Mutating a minibinder against a GNAT family acetyltransferase

The target is a GNAT family acetyltransferase from Lactobacillaceae.

Target sequence: MPEKPTFRLFDPRDAENVAAIVAKTMRTSNAVDYSSDYIEADLARLTAAYFLEKAQATHFYVMELADQIIGTGAIGPYWDVAGEASLFSIFILPEYQHQGFGLLLIDTLEQDDYFKQAHRIEIPASITGRPFYEAMGYQIKGNQSEPDAEQLYRLEKFHTPET

Starting binder sequence: SPEEIARRAQRLMDEWLAAHAETWASVEASGDLAARNKFLRKLAAHLRRRGFDYEDLTPEGKALLRNIVGGIN

The predicted pose of the binder on its target:
Amino acid sequence: MPEKPTFRLFDPRDAENVAAIVAKTMRTSNAVDYSSDYIEADLARLTAAYFLEKAQATHFYVMELADQIIGTGAIGPYWDVAGEASLFSIFILPEYQHQGFGLLLIDTLEQDDYFKQAHRIEIPASITGRPFYEAMGYQIKGNQSEPDAEQLYRLEKFHTPET
Amino acid sequence: SPEEIARRAQRLMDEWLAAHAETWASVEASGDLAARNKFLRKLAAHLRRRGFDYEDLTPEGKALLRNIVGGIN
Repeated sequence: MPEKPTFRLFDPRDAENVAAIVAKTMRTSNAVDYSSDYIEADLARLTAAYFLEKAQATHFYVMELADQIIGTGAIGPYWDVAGEASLFSIFILPEYQHQGFGLLLIDTLEQDDYFKQAHRIEIPASITGRPFYEAMGYQIKGNQSEPDAEQLYRLEKFHTPET
Repeated sequence: SPEEIARRAQRLMDEWLAAHAETWASVEASGDLAARNKFLRKLAAHLRRRGFDYEDLTPEGKALLRNIVGGIN
């Protein structure tokens, strides 16, 4: 029987590994919708230092299977405004996609206090990832019909804050 | 109009950065990404309280705040 992944918060020693996982995932999965020039330009900013800072500013989870990180996902404030949150850095290694692990990752993020206390949760979604986020109940923000100038969709979910 | 909204947002950003110029120069000179993003989150919050959102910004404003708000996921 396949092992079930587990979740923990990012540790600073994960930064290089997380950067490598994100790079592999973007070069493989996102390459179907994005040029290599776009991907490499974006990866130039997605360094170990970037993920160290993101993890200080958010609740940054890693998904582990067999003692290896196979995915990431973070949740934190949207623009430091009370009642609004955003999802960030959601990646699953290609060989572990389409196995229900994305649902487990979203469920983990939606159990986080940032989600529970928010009335609106936003995600900047890749063209590649949009169908997955829509299946998880996120919807297009406003009436965006095409990707924006950064080649993203902005999706959101509304939620009644928990006390 | 969208162009007017973007101009108003950019003016507010420029005014806020000018009002905090010493801190901004120090943060930029430091090369400390965490300090830079913490400072920029305050700018973003200022814009949000004035009714602006990421989509309202000029391309330059979006580039400044991209690590805080945007990016591929």

All structures here are predicted, and every binding outcome is computed from them rather than measured.

Q: What does V69L do in the binder's third helix?

A: Predicted affinity stays about the same. Valine rests against the target's W79; leucine does too, while also reaching Y78 and making a backbone hydrogen bond to R154. Lost contacts elsewhere may offset these gains. The starting sequence remains the working design.

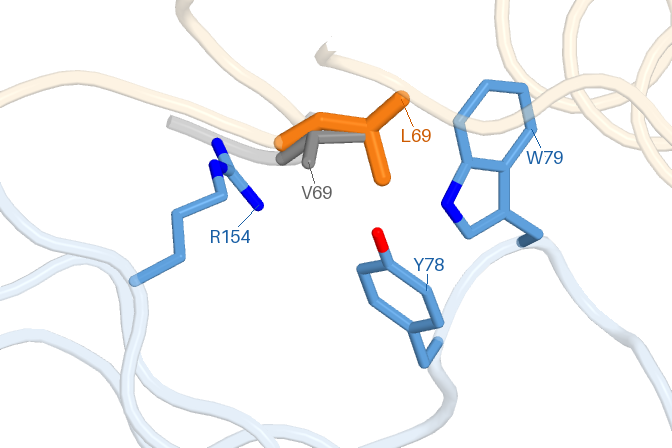
V69L near the target's Y78, W79 and R154, with the old side chain gray, the new one orange and target residues blue. In every panel, a dashed line is a polar contact in that particular model; some don't hold up in repeat predictions, and the text doesn't count them.

Q: How do N67V and G71D fare together?

A: The design underperforms in silico and is set aside. In the third helix, valine gives up asparagine's hydrogen bond to the target's R45 and its packing against Y50. In the following loop, D71 adds hydrogen bonds to the target's Y50 and S89, where glycine made little contact. Either the lost polar bond or burying a charge could be responsible.

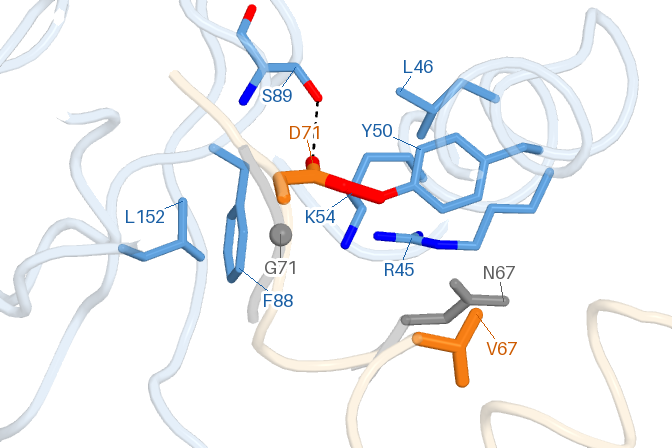
N67V and G71D with the target's R45, Y50, K54 and S89.

Q: What about L57W with N73Y?

A: Predicted affinity falls sharply, so neither is kept. Loop residue L57 only grazes the target's W79, and tryptophan finds no stable contact. At the binder's C-terminus, tyrosine lies against the target's F88 through F91 but loses asparagine's side-chain hydrogen bonds to the backbone of S89 and P124. That trade may be costly, though the mutations are not separated.

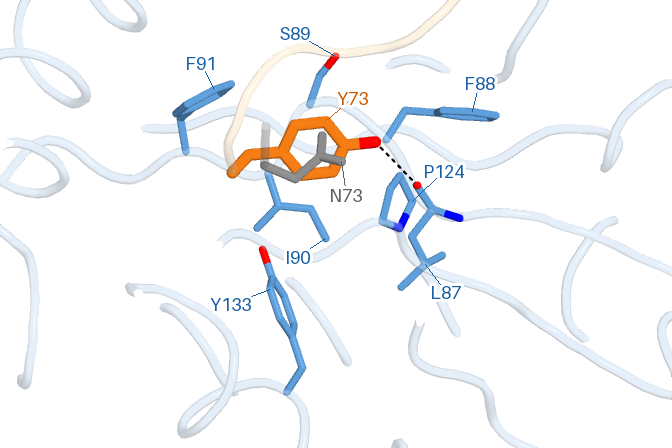
N73Y beside the target's F88, S89, I90, F91 and P124.

Q: What happens with R66D in the third helix?

A: The predicted effect is strongly negative, and arginine stays. R66 sits near a like charge, the target's R45, but aspartate ends up near another, E150. The binder's Y54 also loses its hydrogen bond and packing with E150. An acid plausibly disturbs this acidic part of the target.

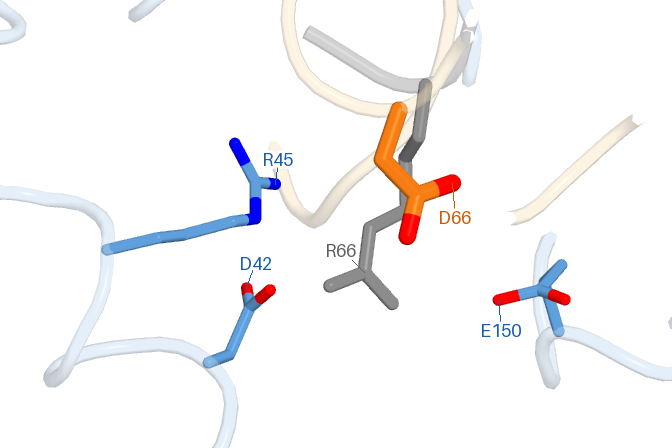
R66D among the target's D42, R45 and E150.

Q: And N67D, one position along?

A: This mutation is predicted to stabilize the complex, and it enters the working design. The hydrogen bond to the target's R45 becomes a salt bridge, while packing on Y50 and the backbone bond to K54 remain. Aspartate has nearly the shape of asparagine, so the gain probably comes from pairing its charge with the arginine.

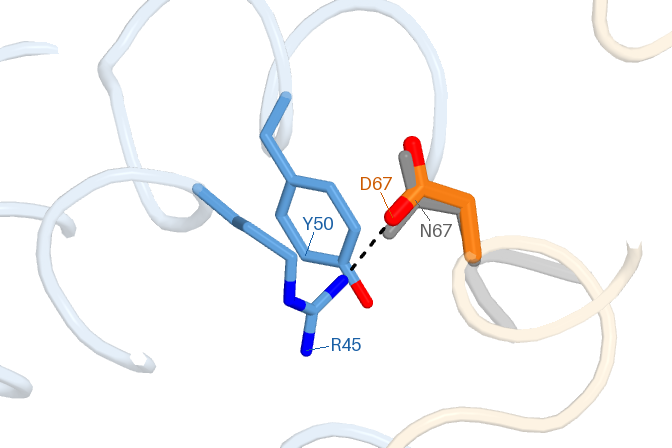
N67D with the target's R45 and Y50.

Q: How does D53N combined with N73T compare?

A: It is inferior by the score and is dropped. In the binder's middle loop, D53 hydrogen-bonds to the target's Y78 and forms a salt bridge with K141; neutral asparagine only brushes them. T73 keeps a side-chain bond to the target's S89 backbone but not those to I90 and P124. Both positions lose polar contacts, and either could matter.

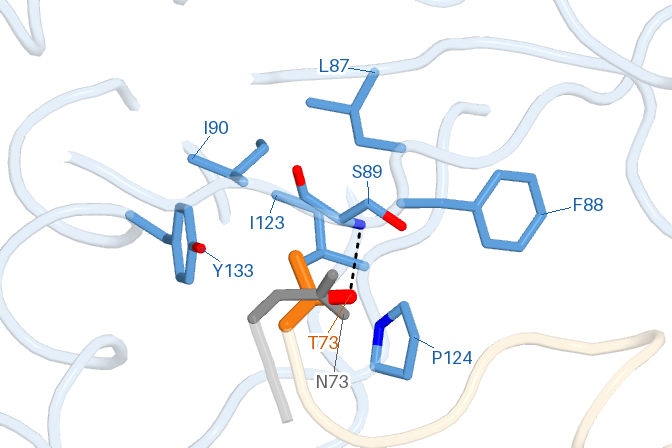
N73T near the target's F88, S89, I90 and P124.

Q: What comes of Y54H with V69L?

A: Predicted affinity rises, and both mutations join the working design. In the middle loop, histidine gives up tyrosine's packing against the target's W79 and E150, but keeps the hydrogen bond to E150 and adds one to R154. L69 stays on W79 and bonds to R154 through its backbone. Since V69L alone was neutral earlier, position 54 is the likelier source, although the two may cooperate.

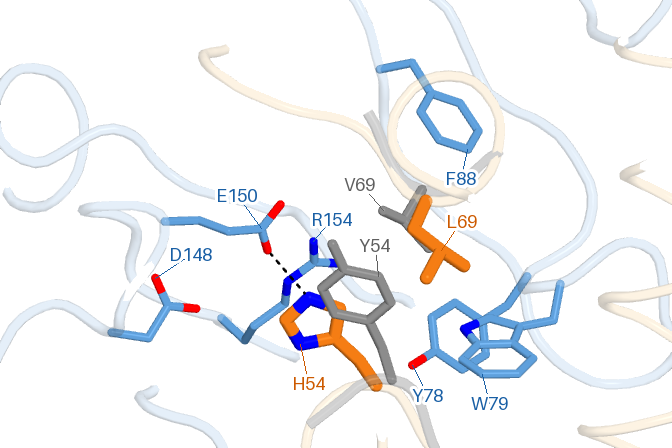
Y54H and V69L with the target's W79, E150 and R154.

Q: What is the effect of G70I in the binder's final loop?

A: It is predicted to destabilize the complex, so glycine stays. Isoleucine touches the target's E150 in place of glycine's backbone bond to R154. The binder's R66, which in the working design pairs with E150 and hydrogen-bonds to Y38, loses both interactions. A branched side chain may crowd or stiffen this loop.

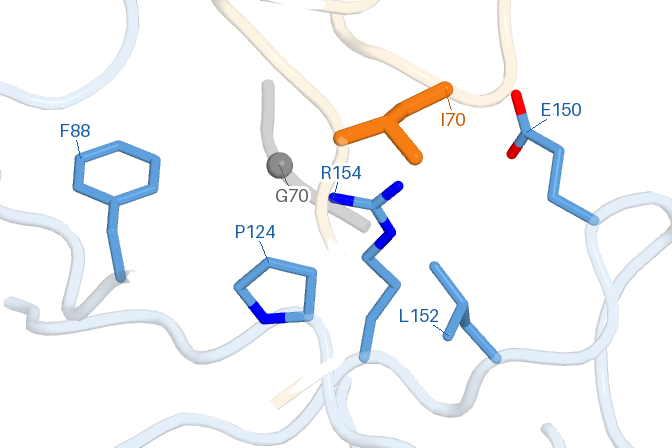
G70I near the target's E150, L152 and R154.

Q: How about R66S?

A: The score shows no real difference, and the working design keeps R66. Serine abandons salt bridges to the target's D42 and E150 and the hydrogen bond to Y38, leaving only slight contact with R45. Relief from repulsion by R45 may compensate. Alongside R66D, this suggests that avoiding an acid here matters more than keeping arginine.

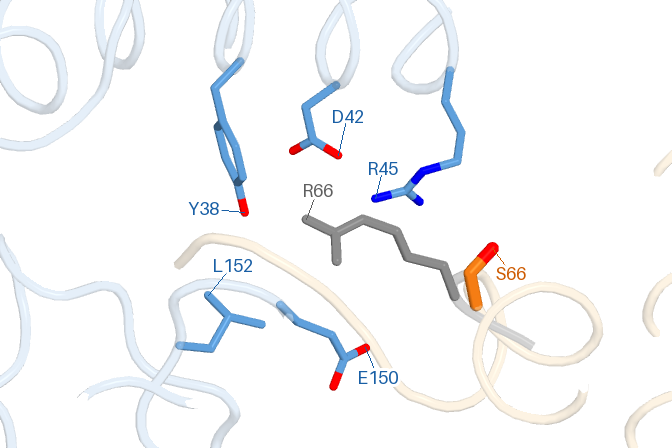
R66S with the target's Y38, D42, R45 and E150.

Q: What does H54R do in the middle loop?

A: It outperforms the working design in silico and is carried forward. Arginine replaces histidine's hydrogen bonds with a salt bridge to the target's E150 and still lies against R154. The binder's D53 and E55 now both pair with R154, although backbone bonds to it from L69 and G70 disappear. This network of complementary charges is a likely explanation.

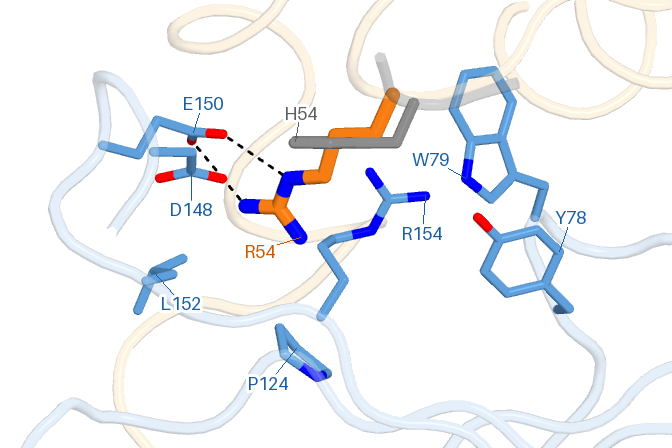
H54R near the target's D148, E150 and R154.

Q: What follows from R48Y with N73F?

A: Predicted affinity falls a long way, and both are discarded. In the second helix, tyrosine retains arginine's packing on the target's Y78, W79 and V81, but the salt bridge to E84 becomes a hydrogen bond. F73 loses all of asparagine's hydrogen bonds and moves toward the target's M26, N30 and Y34. This design cannot apportion the loss.

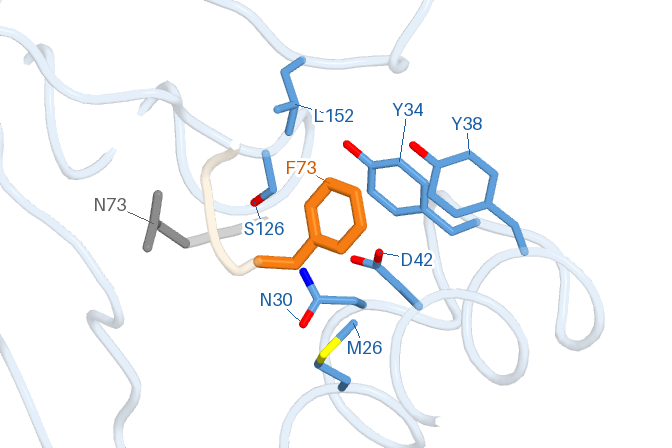
N73F among the target's M26, N30, Y34, Y38 and S126.

Q: And R66A with N73F?

A: The pair is far inferior by the score and is not adopted. Alanine sheds arginine's polar contacts with the target's Y38, D42 and E150. F73 touches the target's M26, L46 and F91 without hydrogen bonding. Because serine was tolerated at 66, suspicion falls mainly on phenylalanine.

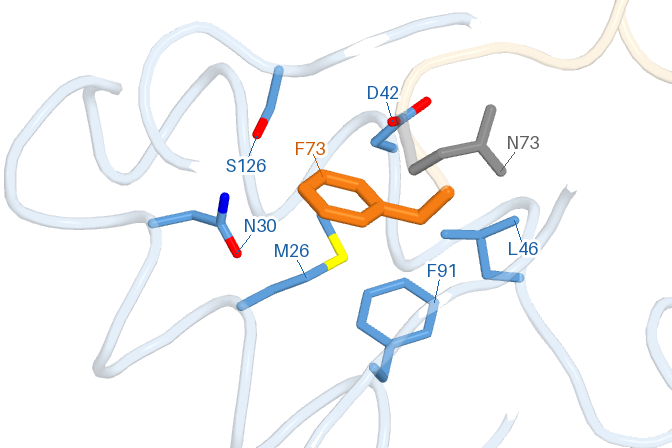
N73F near the target's M26, L46 and F91, with the old binder laid onto the new pose.

Q: How do D67N and L69F fare in the third helix?

A: The predicted effect is large and negative, leaving the working design unchanged. N67 turns the salt bridge with the target's R45 back into a hydrogen bond, undoing an earlier gain. F69 contacts the target's W79 as leucine does, but the binder's D53 and E55 lose their pairing with R154. The bulkier ring may add to the cost.

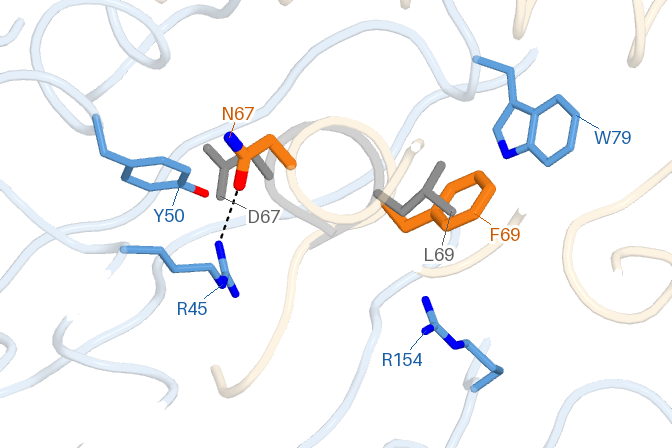
D67N and L69F with the target's R45, Y50, W79 and R154.

Q: What happens with L33E and I72R?

A: The design underperforms badly in silico and is rejected. In the second helix, L33 rests on the target's A49 and Y50, whereas glutamate holds no lasting contact. In the final loop, R72 keeps isoleucine's contacts with the target's M26, Y34 and Y38 and gains a salt bridge to D42, but leaves F91 and S126. One or both sites probably prefer a hydrophobic side chain.

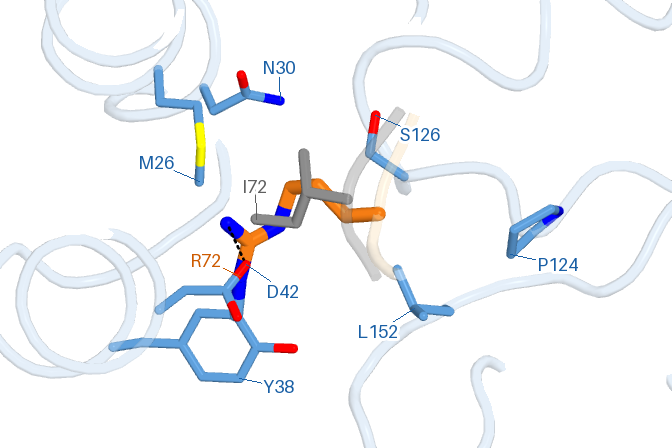
I72R among the target's M26, Y38, D42 and S126.

Q: What about R48K together with E55D?

A: Predicted affinity falls steeply, so neither is retained. Lysine preserves the packing on the target's Y78, W79 and V81 and the salt bridge to E84. The shorter D55 loses glutamate's salt bridge to the target's R154 and sits near acidic D148. The contacts point toward position 55, without ruling out 48.

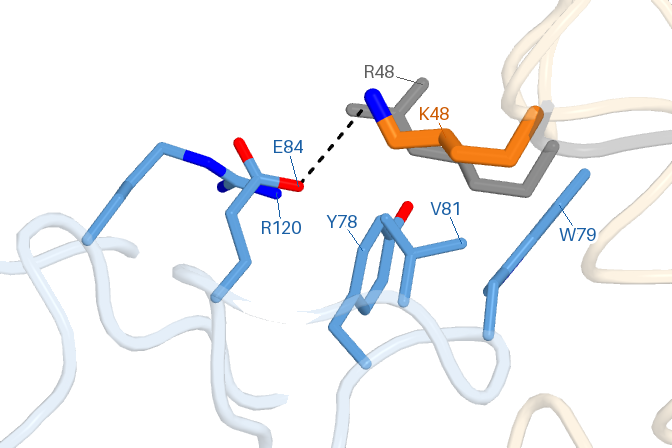
R48K with the target's Y78, W79, V81 and E84.

Q: What does N73F do by itself?

A: It is predicted to destabilize the complex greatly, and asparagine stays. Phenylalanine leaves the target's F88 and I123 for M26 and N30, losing the hydrogen bonds to S89, P124, S126 and Y133. This mutation alone could account for both earlier losses that included it. The site appears to need a small side chain that can bond to exposed backbone.

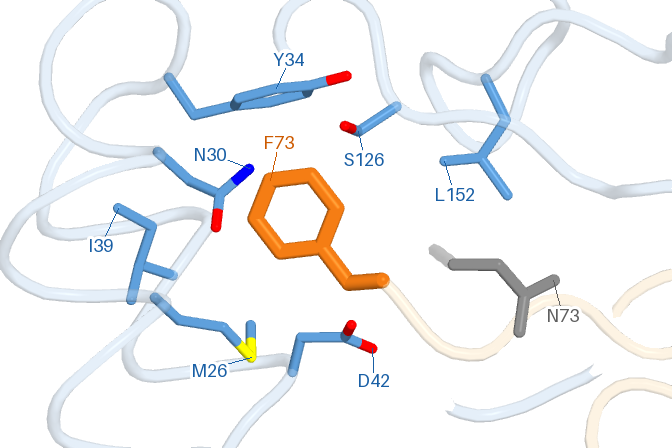
N73F near the target's M26, N30 and S126, with the old binder laid onto the new pose.

Q: How does A45E with E55I compare?

A: It is far inferior by the score and is set aside. In the working design, the second helix's A45 touches the target's D80 and shares a backbone hydrogen bond with W79, while E55 pairs with R154. The mutant has no reliably predicted placement, so its contacts cannot explain the result.

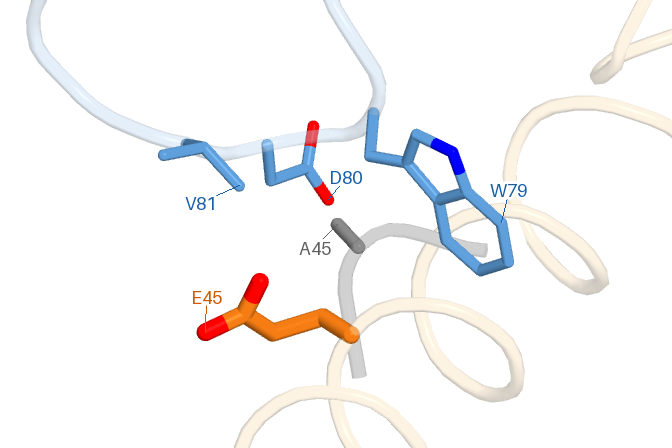
A45E beside the target's W79, D80 and V81.

Q: What is the effect of A45D?

A: The predicted effect is negative, and alanine stays. Aspartate hydrogen-bonds to the backbone of the target's D80, but brings two negative charges together and loses the backbone bond to W79. Repulsion in a close-fitting spot is plausible, and would also fit the design containing A45E.

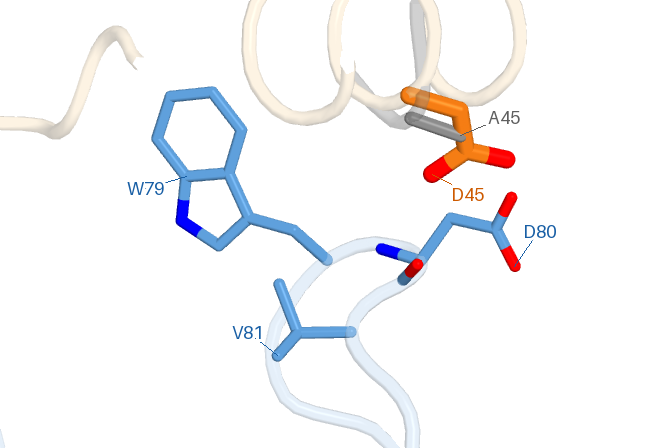
A45D beside the target's W79, D80 and V81.

The best design overall carries Y54R, N67D and V69L. It far outperforms the starting binder in silico, and its interface is confidently predicted.

Final binder sequence: SPEEIARRAQRLMDEWLAAHAETWASVEASGDLAARNKFLRKLAAHLRRRGFDREDLTPEGKALLRDILGGIN

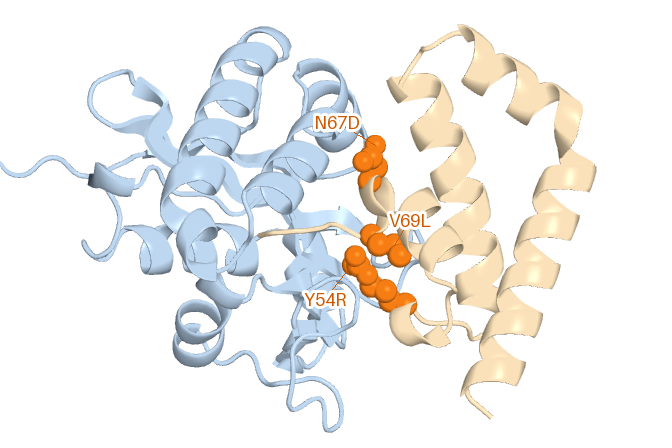
The whole final complex, with the target pale blue, the binder pale orange and the side chains that differ from the start as orange spheres.

Q: What does this target want from a binder?

A: The predictions favor matched charges: aspartate at binder position 67 for the target's R45, and arginine at 54 for E150, flanked by D53 and E55 pairing with R154. They also favor asparagine at 73, bonding to the target's backbone at S89 and P124.

The binder's L47, R48, L57 and L69 surround the target's W79, with R48 also pairing with E84, and valine appears acceptable at 69. Hydrophobic L33 and I72 cover the target's A49 and Y50, and its M26, Y34 and Y38, respectively. The case for keeping 33, 48, 53, 55 and 72 is less certain, since they change only in paired mutations.

The predictions favor small residues at binder positions 45 and 70, and accept arginine or serine at 66. They disfavor acids at 45 and 66, isoleucine at 70, and an aromatic ring in place of the hydrogen-bonding N73.